# Designing a minibinder against a Bacillota guanylate kinase

The target is a guanylate kinase from Bacillota, an enzyme that phosphorylates GMP to GDP.

Target sequence: MIVLVGESASGKTTLLNELVDKHGYKKIVTYTTRPKREFEKDNIDYHFVDDETFQKMVKNEKFVEHNQYRGWNYGTAIKDVKKADDKSIIILTPAGLRAMREKGVACDSVYLYVDRRSRLIQLLFRGDDVDEAYRRNLSDVGQFDGITDEVDYVIDNSHYHMDENQVLKCMLEVIKDISEETDEK

The starting design is a 63-residue minibinder: MITLEEAKKLETELVYEEKNFKLFRVIDPPEESPRAVSLRRNPETGEWELGIVSYLGEPKRRR

The predicted pose of the binder on its target:
């Protein structure tokens, strides 16, 4: 199972989607209490549940990890992790990765890094409200502290010097390295 | 963390290439070496330079 970690505007969702769409990967669908958006599909983007359902799952210990992000709850089900294989991929927060590891779940973690200045510039270029671009960039501060010492791999895309296809090529080399480490005799 | 001079000493193979970007896999990487290294064309000079692309993995299996 691959765990992909990255700040807002890192490109992690695009990378995950390429792996799922073209490289035989299966996304582990997580649970959220965030309201579904019009373009999102239930049980594909997330398992969208209400607060009461989520809290029942917490009480009944159904999650391997759960955390709060921007006032909404997110969680990964134990049953879905138990089904995971070497073609399973999930996006987690650093807190989610730590919780997963504390539970002894075998995974290979990859941090997709883009420097904060470049991510802020990207948010401004998208035509976001200036104050909102600053708030989004600030909301990631502190959450990723120490992450480079906690993951197995770092793909450094400082200044967005790689495009989406180049990032994918780097990730395919990470995947080869994971397979070779697993197959060592 | 490696310098350009240290990266030049690595044994590598080219695994992906395009007009302004090359990606090399490091062959038999030392314990503290990146597993891949890139070159990119500097947009200001047009010269090929070592890119800041590396991944670091601990050997999980030989432990």
């Amino acid at each position: 199972m691959i765990v992909l970690v990255g700040e807002s505007a890192s490109g992690k969702t695009t990378l995950l989607n390429e792996l799922v769409d073209k490289h035989g990967y299966k996304k582990i669908v997580t649970y959220t209490t965030r309201p579904k958006r019009e373009f999102e599909k239930d049980n594909i983007d997330y398992h969208f549940v209400d607060d009461e359902t989520f809290q029942k799952m917490v009480k009944n210990e159904k999650f391997v990890e759960h955390n709060q992000y921007r006032g909404w709850n997110y969680g990964t089900a134990i049953k879905d992790v138990k089904k995971a294989d070497d073609k399973s991929i999930i996006i987690l927060t650093p807190a989610g990765l730590r919780a997963m590891r504390e539970k002894g779940v075998a995974c290979d973690s990859v941090y997709l890094y883009v420097d904060r200045r470049s991510r802020l510039i990207q948010l401004l270029f998208r035509g976001d409200d200036v104050d909102e671009a600053y708030r989004r960039n600030l909301s990631d501060v502190g959450q990723f502290d120490g992450i480079t010492d906690e993951v197995d791999y770092v793909i450094d895309n400082s200044h967005y010097h790689m495009d989406e296809n180049q990032v994918l090529k780097c990730m395919l080399e990470v995947i080869k390295d994971i397979s070779e480490e697993t197959d060592e005799k | 963390m490696i310098t350009l001079e240290e990266a030049k000493k690595l044994e590598t193979e080219l695994v992906y290439e395009e007009k302004n970007f090359k990606l090399f896999r490091v062959i038999d990487p030392p314990e503290e070496s990146p597993r891949a290294v890139s070159l990119r064309r500097n947009p200001e000079t047009g010269e090929w330079e070592l890119g800041i692309v590396s991944y670091l993995g601990e050997p999980k299996r030989r432990r």

The site considered here lies near the target's C terminus. It includes a short strand, Y153 to D156, the loops on either side, and the helix running from about N165 to E181. Below, residues numbered up to 63 belong to the binder, and all higher numbers belong to the target.

All structures and binding effects are computed, and none has been measured. Each trial makes one or more substitutions in the reference, the best design so far, and is compared with it. The first reference is the starting design.

## The binder's central region and C-terminal helix

Trial 1. Is the variant with E31→P, in a binder loop, predicted to bind more tightly than the reference?

Result: No, about as tightly. The starting design has no reliable docked position, so E31 has no known partners, and P31 makes no consistent contact with the target. Removing a charge and stiffening this loop brings no evident benefit, and E31 stays.

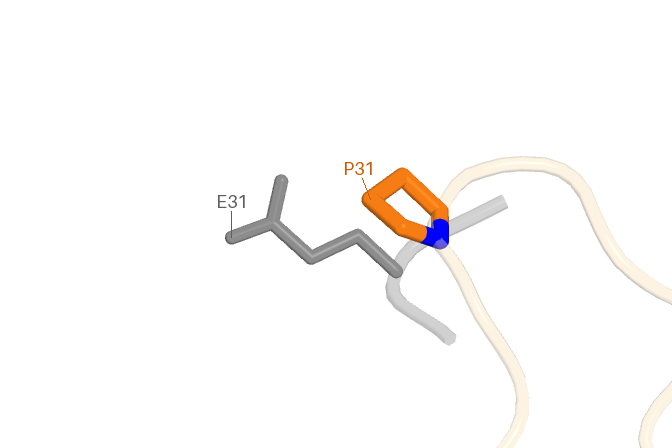
Binder substitution E31→P, with no target residue near enough to draw; close-ups show the old side chain in gray, the new one in orange and target residues in blue. Only one of the repeated predictions is pictured each time, with dashes for its possible hydrogen bonds; the text counts only contacts that most of the models share.

Trial 2. Weaker or stronger: the predicted binding with R35→Y, in the binder's third strand?

Result: Weaker. A long, positively charged side chain gives way to a neutral aromatic ring. Neither version docks convincingly, so contacts cannot explain the decline. R35 is kept.

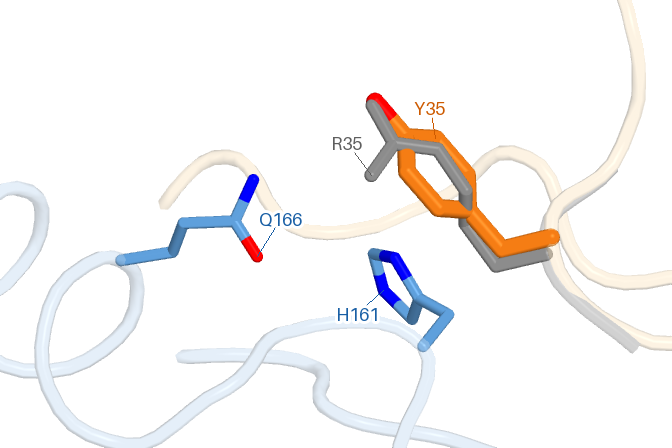
R35→Y with target H161 and Q166, the old binder laid onto the new pose.

Trial 3. Does L23→E/R35→L, in the second and third strands, leave the predicted affinity intact?

Result: No, it drops. The pair puts an acid in place of a hydrophobic residue and a hydrophobic residue in place of a base. The binder's placement remains uncertain, and the loss cannot be assigned to either substitution. Both are discarded.

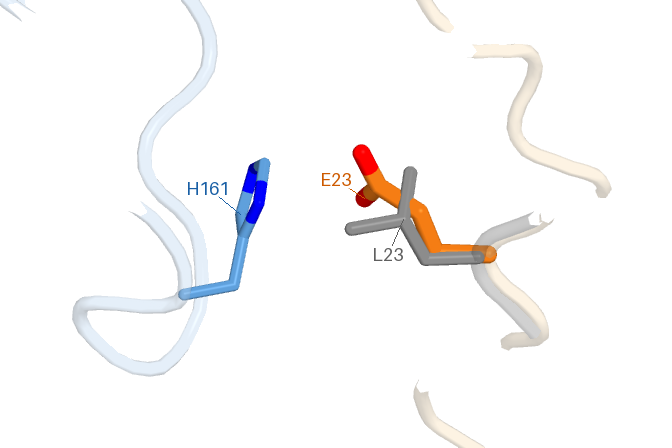
L23→E with target H161, the old binder laid onto the new pose.

Trial 4. Does K60→V/R62→T, in the C-terminal helix, make the binder less effective in the model?

Result: Yes, less effective. Two positive charges are replaced by short, β-branched side chains, which generally suit helices poorly. Either effect might matter, but without a trustworthy pose there are no contacts to consult. The starting design remains the reference.

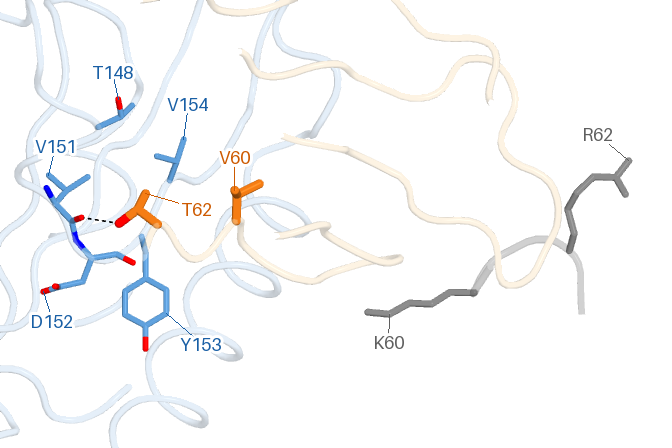
K60→V/R62→T with target T148 and V151 to V154, the old binder laid onto the new pose.

Trial 5. Which word fits the predicted binding of P59→N/R61→Q, in the same helix: stronger or weaker?

Result: Stronger, by a wide margin. The binder now has a well-defined position on the target. N59 hydrogen-bonds to target R101 and D152, rests against E150 and V151, and forms a backbone hydrogen bond with V151. Q61 has no lasting contact.

Proline lacks a backbone NH and restricts the chain. Asparagine restores that NH and adds an amide that can both donate and accept hydrogen bonds, a good match for this polar patch. N59 is thus a plausible source of the gain, although neither substitution is tested alone. Both are carried forward in the new reference.

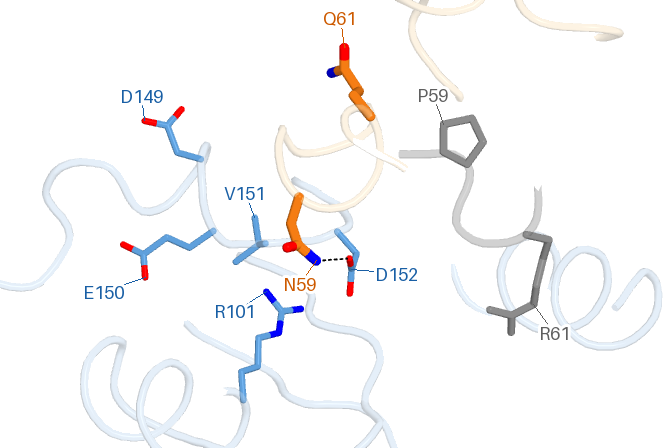
P59→N/R61→Q with target R101 and D149 to D152, the old binder laid onto the new pose.

## The binder's sheet and the target's strand and helix

Trial 6. Should we worry that V53→H/Y55→Q, in the fourth strand, might harm binding?

Result: Yes, binding is predicted to worsen greatly. In the reference, this strand pairs with the target's strand through backbone hydrogen bonds, V53 to D156 and Y55 to V154. V53 also packs against target M162 and C170, and Y55 against V154.

H53 only grazes V154 and D156, while Q55 keeps its backbone bond but loses the packing. Further along, binder E58 stops packing on T148 and N59 loses its hold on V151. Valine and tyrosine both favor strands and offer nonpolar surface, so the more polar pair probably loosens the pairing. The reference stands.

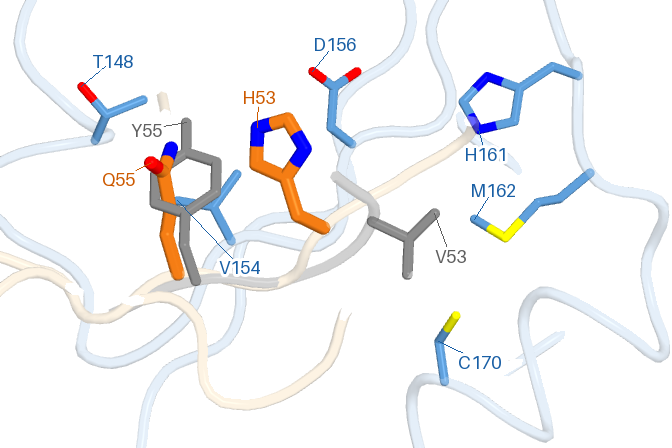
V53→H/Y55→Q with target T148, V154, D156, H161, M162 and C170.

Trial 7. With I52→H/E58→H, in the fourth strand and the C-terminal helix, is binding predicted to be tighter than the reference's?

Result: No, far less tight. I52 only brushes target D156, whereas H52 packs against H161. E58 makes a backbone hydrogen bond with T148 and lies against T148 and D149, but H58 manages only a glancing contact with D152.

Binder L56 gains contact with V174, yet the V53–D156 and N59–V151 backbone bonds disappear, as does N59's packing on E150. New side-chain contacts apparently do not make up for disturbed backbone pairing. The two histidines are not tested separately, and neither is kept.

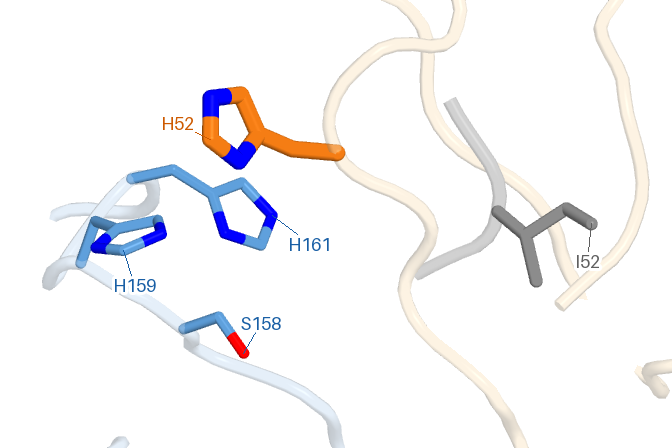
I52→H with target S158, H159 and H161, the old binder laid onto the new pose.

Trial 8. Is predicted binding weaker or stronger with E18→L/Y55→H, in the first and fourth strands?

Result: Much weaker. E18 sits close to the like-charged target D163, so removing its charge might seem attractive. However, it also hydrogen-bonds to Q166, which a leucine side chain cannot do. Histidine, meanwhile, is smaller and more polar than the Y55 that lies against V154. The variant no longer settles into a dependable pose, and either substitution could be responsible. It is set aside.

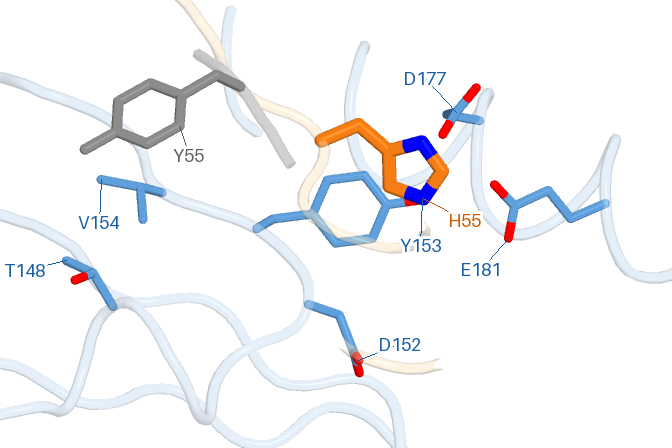
Y55→H with target T148, D152, Y153, V154, D177 and E181.

Trial 9. Does the modelled affinity survive V15→M/L23→A, in the first and second strands?

Result: No, it falls sharply. Both positions face the target's helix. M15 packs against E173 as V15 does, but A23 loses the contact that L23 makes with K169. A new salt bridge from binder R25 to E180 does not rescue the variant.

Leucine can cover the hydrocarbon stem of a lysine, whereas alanine is probably too short. That is a likely explanation, though the flexible methionine may also carry a cost. V15 and L23 stay.

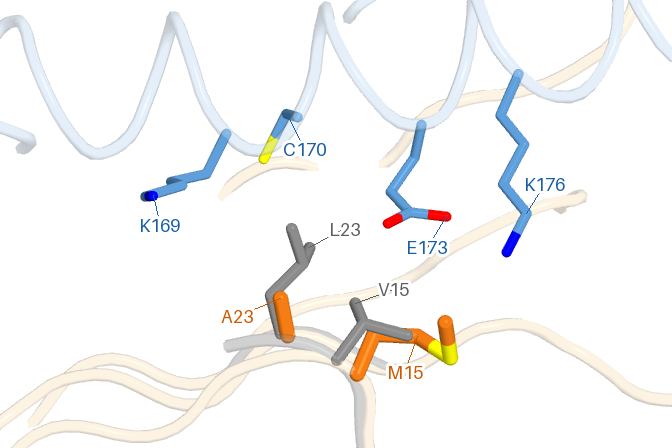
V15→M/L23→A with target K169, C170, E173 and K176.

Trial 10. Is S54→Q, in the fourth strand, expected to make the binder less effective?

Result: Yes, far less effective. S54 lightly touches target V154, I155, C170 and V174, where the strand meets the helix. Q54 forms a backbone hydrogen bond with V154, but the V53–D156, Y55–V154 and E58–T148 backbone bonds are all lost.

Light contact need not mean spare room. The longer, polar glutamine probably fits this largely nonpolar space poorly and pushes the strand out of alignment. S54 is retained.

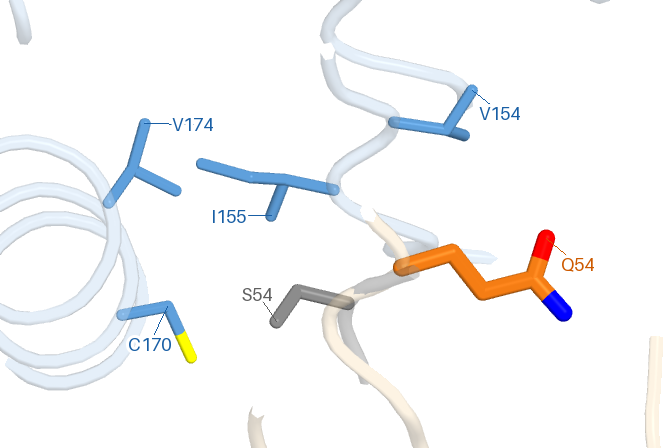
S54→Q with target V154, I155, C170 and V174.

Trial 11. Pick the word for the predicted binding of R35→K, in the third strand: stronger or weaker?

Result: Weaker, and greatly so. R35 forms salt bridges with D177 and E181 on the target's helix. K35 keeps them and even adds packing against D177, so the contacts do not explain the loss. Arginine's broad guanidinium group may engage these acids with better geometry. Tyrosine also fares worse here, albeit in the poorly docked starting design. R35 stays.

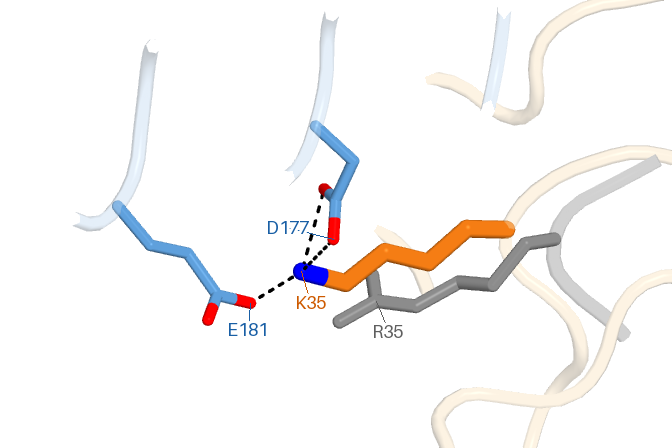
R35→K with target D177 and E181.

Trial 12. Is there reason to fear that Y55→F, in the fourth strand, will hurt binding?

Result: Yes, binding is predicted to worsen, though less severely than with lysine at 35. F55 preserves both the backbone bond and the packing with target V154. Elsewhere, binder R25 switches its salt bridge from E173 to E180.

Only a hydroxyl is removed, and no hydrogen bond is seen for it, so the local contacts leave the decline unexplained. The R25 switch may reflect a small shift of the binder. Tyrosine is kept.

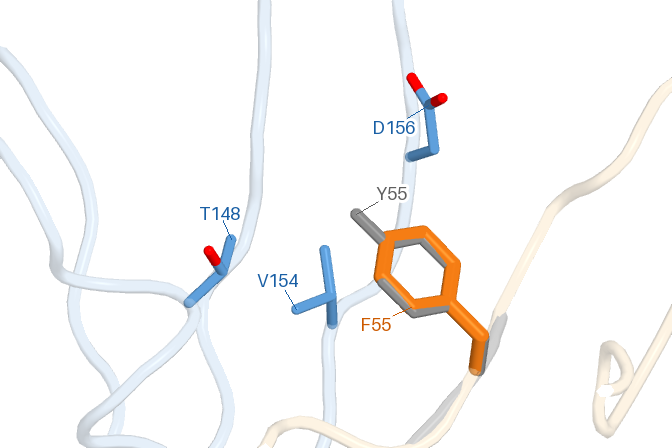
Y55→F with target T148, V154 and D156.

Trial 13. Does G57→E, in the loop after the fourth strand, give tighter predicted binding than the reference?

Result: No, it is much less tight. G57 makes a backbone hydrogen bond with target D152, whereas E57 scarcely reaches that residue. The V53–D156, Y55–V154 and E58–T148 backbone bonds go too. In exchange, R35 gains only packing on D177, and N59 a hydrogen bond to the backbone of D149.

Glycine allows a close approach and backbone angles that other residues resist. Glutamate probably forfeits both, and it brings a negative charge to an acidic stretch of the target. G57 remains.

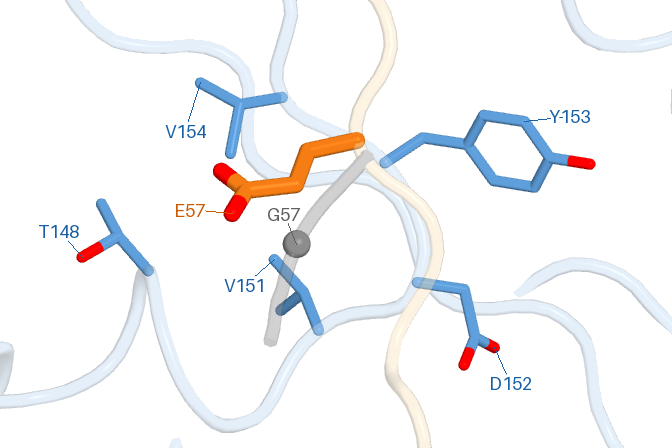
G57→E with target T148 and V151 to V154.

## The binder's first two strands and their connecting loop

Trial 14. Weaker or stronger: the modelled binding with K19→E, in the loop between these strands?

Result: Stronger. Neither K19 nor E19 contacts the target consistently, so direct contacts do not account for the gain. The charge reversal could act through the loop's conformation or through longer-range electrostatics, but that is conjecture. K19→E is carried forward in the new reference.

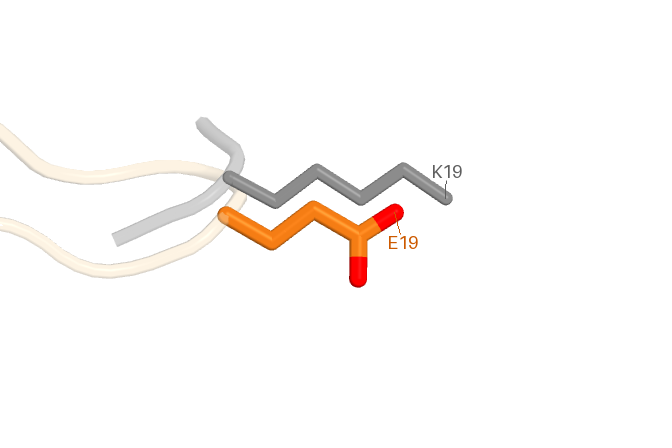
K19→E, with no target residue near enough to draw.

Trial 15. Does E18→L/R25→E, in the first and second strands, preserve the predicted affinity?

Result: No, it drops steeply, and the pose becomes uncertain. In the reference, R25 forms a salt bridge with target E173 while lying near the like-charged K176, and E18 hydrogen-bonds to Q166 while lying near D163.

The pair would remove both like-charge encounters. It also gives up the favorable interactions and would set E25 against the acidic E173. Both variants containing E18→L lose their pose, but each has a second substitution, so leucine cannot be singled out. The reference is unchanged.

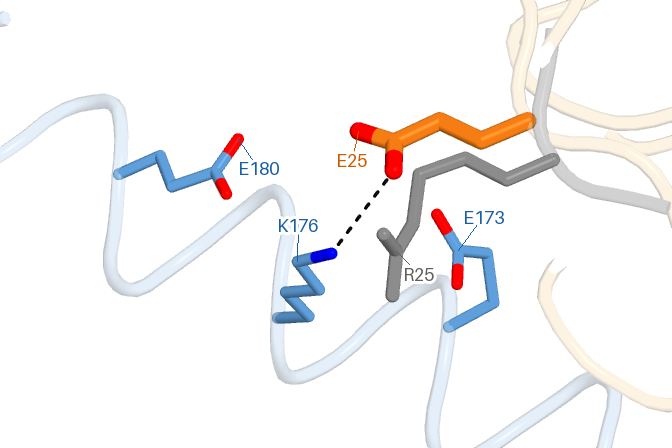
R25→E with target E173, K176 and E180.

## The whole interface

The best design overall comes from trial 14 and carries K19→E/P59→N/R61→Q. It has a confidently modelled interface and is predicted to bind far better than the starting design.

Final sequence: MITLEEAKKLETELVYEEENFKLFRVIDPPEESPRAVSLRRNPETGEWELGIVSYLGENKQRR

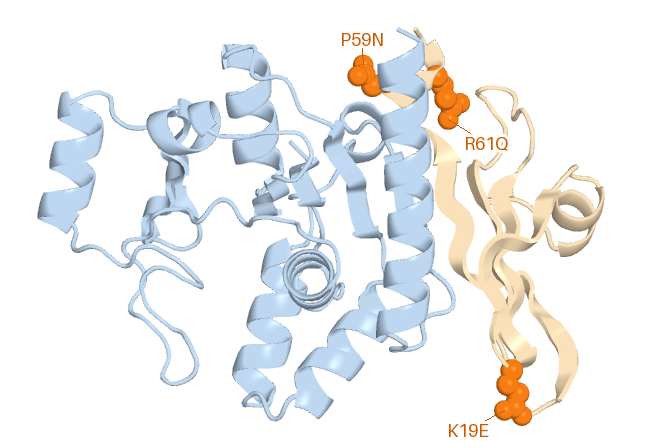
The final complex, with the target in pale blue, the binder in pale orange and the side chains that differ from the start as orange spheres.

The predictions favor a binder that extends the target's sheet. The backbones of V53, Y55, G57 and E58 bond to target D156, V154, D152 and T148, respectively. The preferred side chains along this stretch are hydrophobic at 52 and 53, small at 54, tyrosine at 55 and glycine at 57. Asparagine at 59 with glutamine at 61 is favored over the original pair, although N59's contacts are not prominent in the final model.

Against the target's helix, the models favor nonpolar packing flanked by polar partners. I52 lies against N157, Q166, V167 and C170, L23 against K169 and C170, and V15 against E173. E18 and R40 hydrogen-bond to Q166, and Y16 to N165. Basic side chains meet the helix's acids: R25 pairs with E173, R35 with D177 and K60 with E181. At 35, arginine is preferred even to lysine, and away from the contact surface, glutamate is preferred to lysine at 19.

The predictions argue against glutamine at 54, glutamate at 57 and phenylalanine at 55. With less certainty, since these changes come in pairs, they also disfavor polar replacements at 52 and 53, shortening L23, and removing the charges of E18 or R25 merely because a like charge is nearby. Above all, they favor keeping the backbone pairing intact, as no variant that gains contacts at its expense comes out ahead.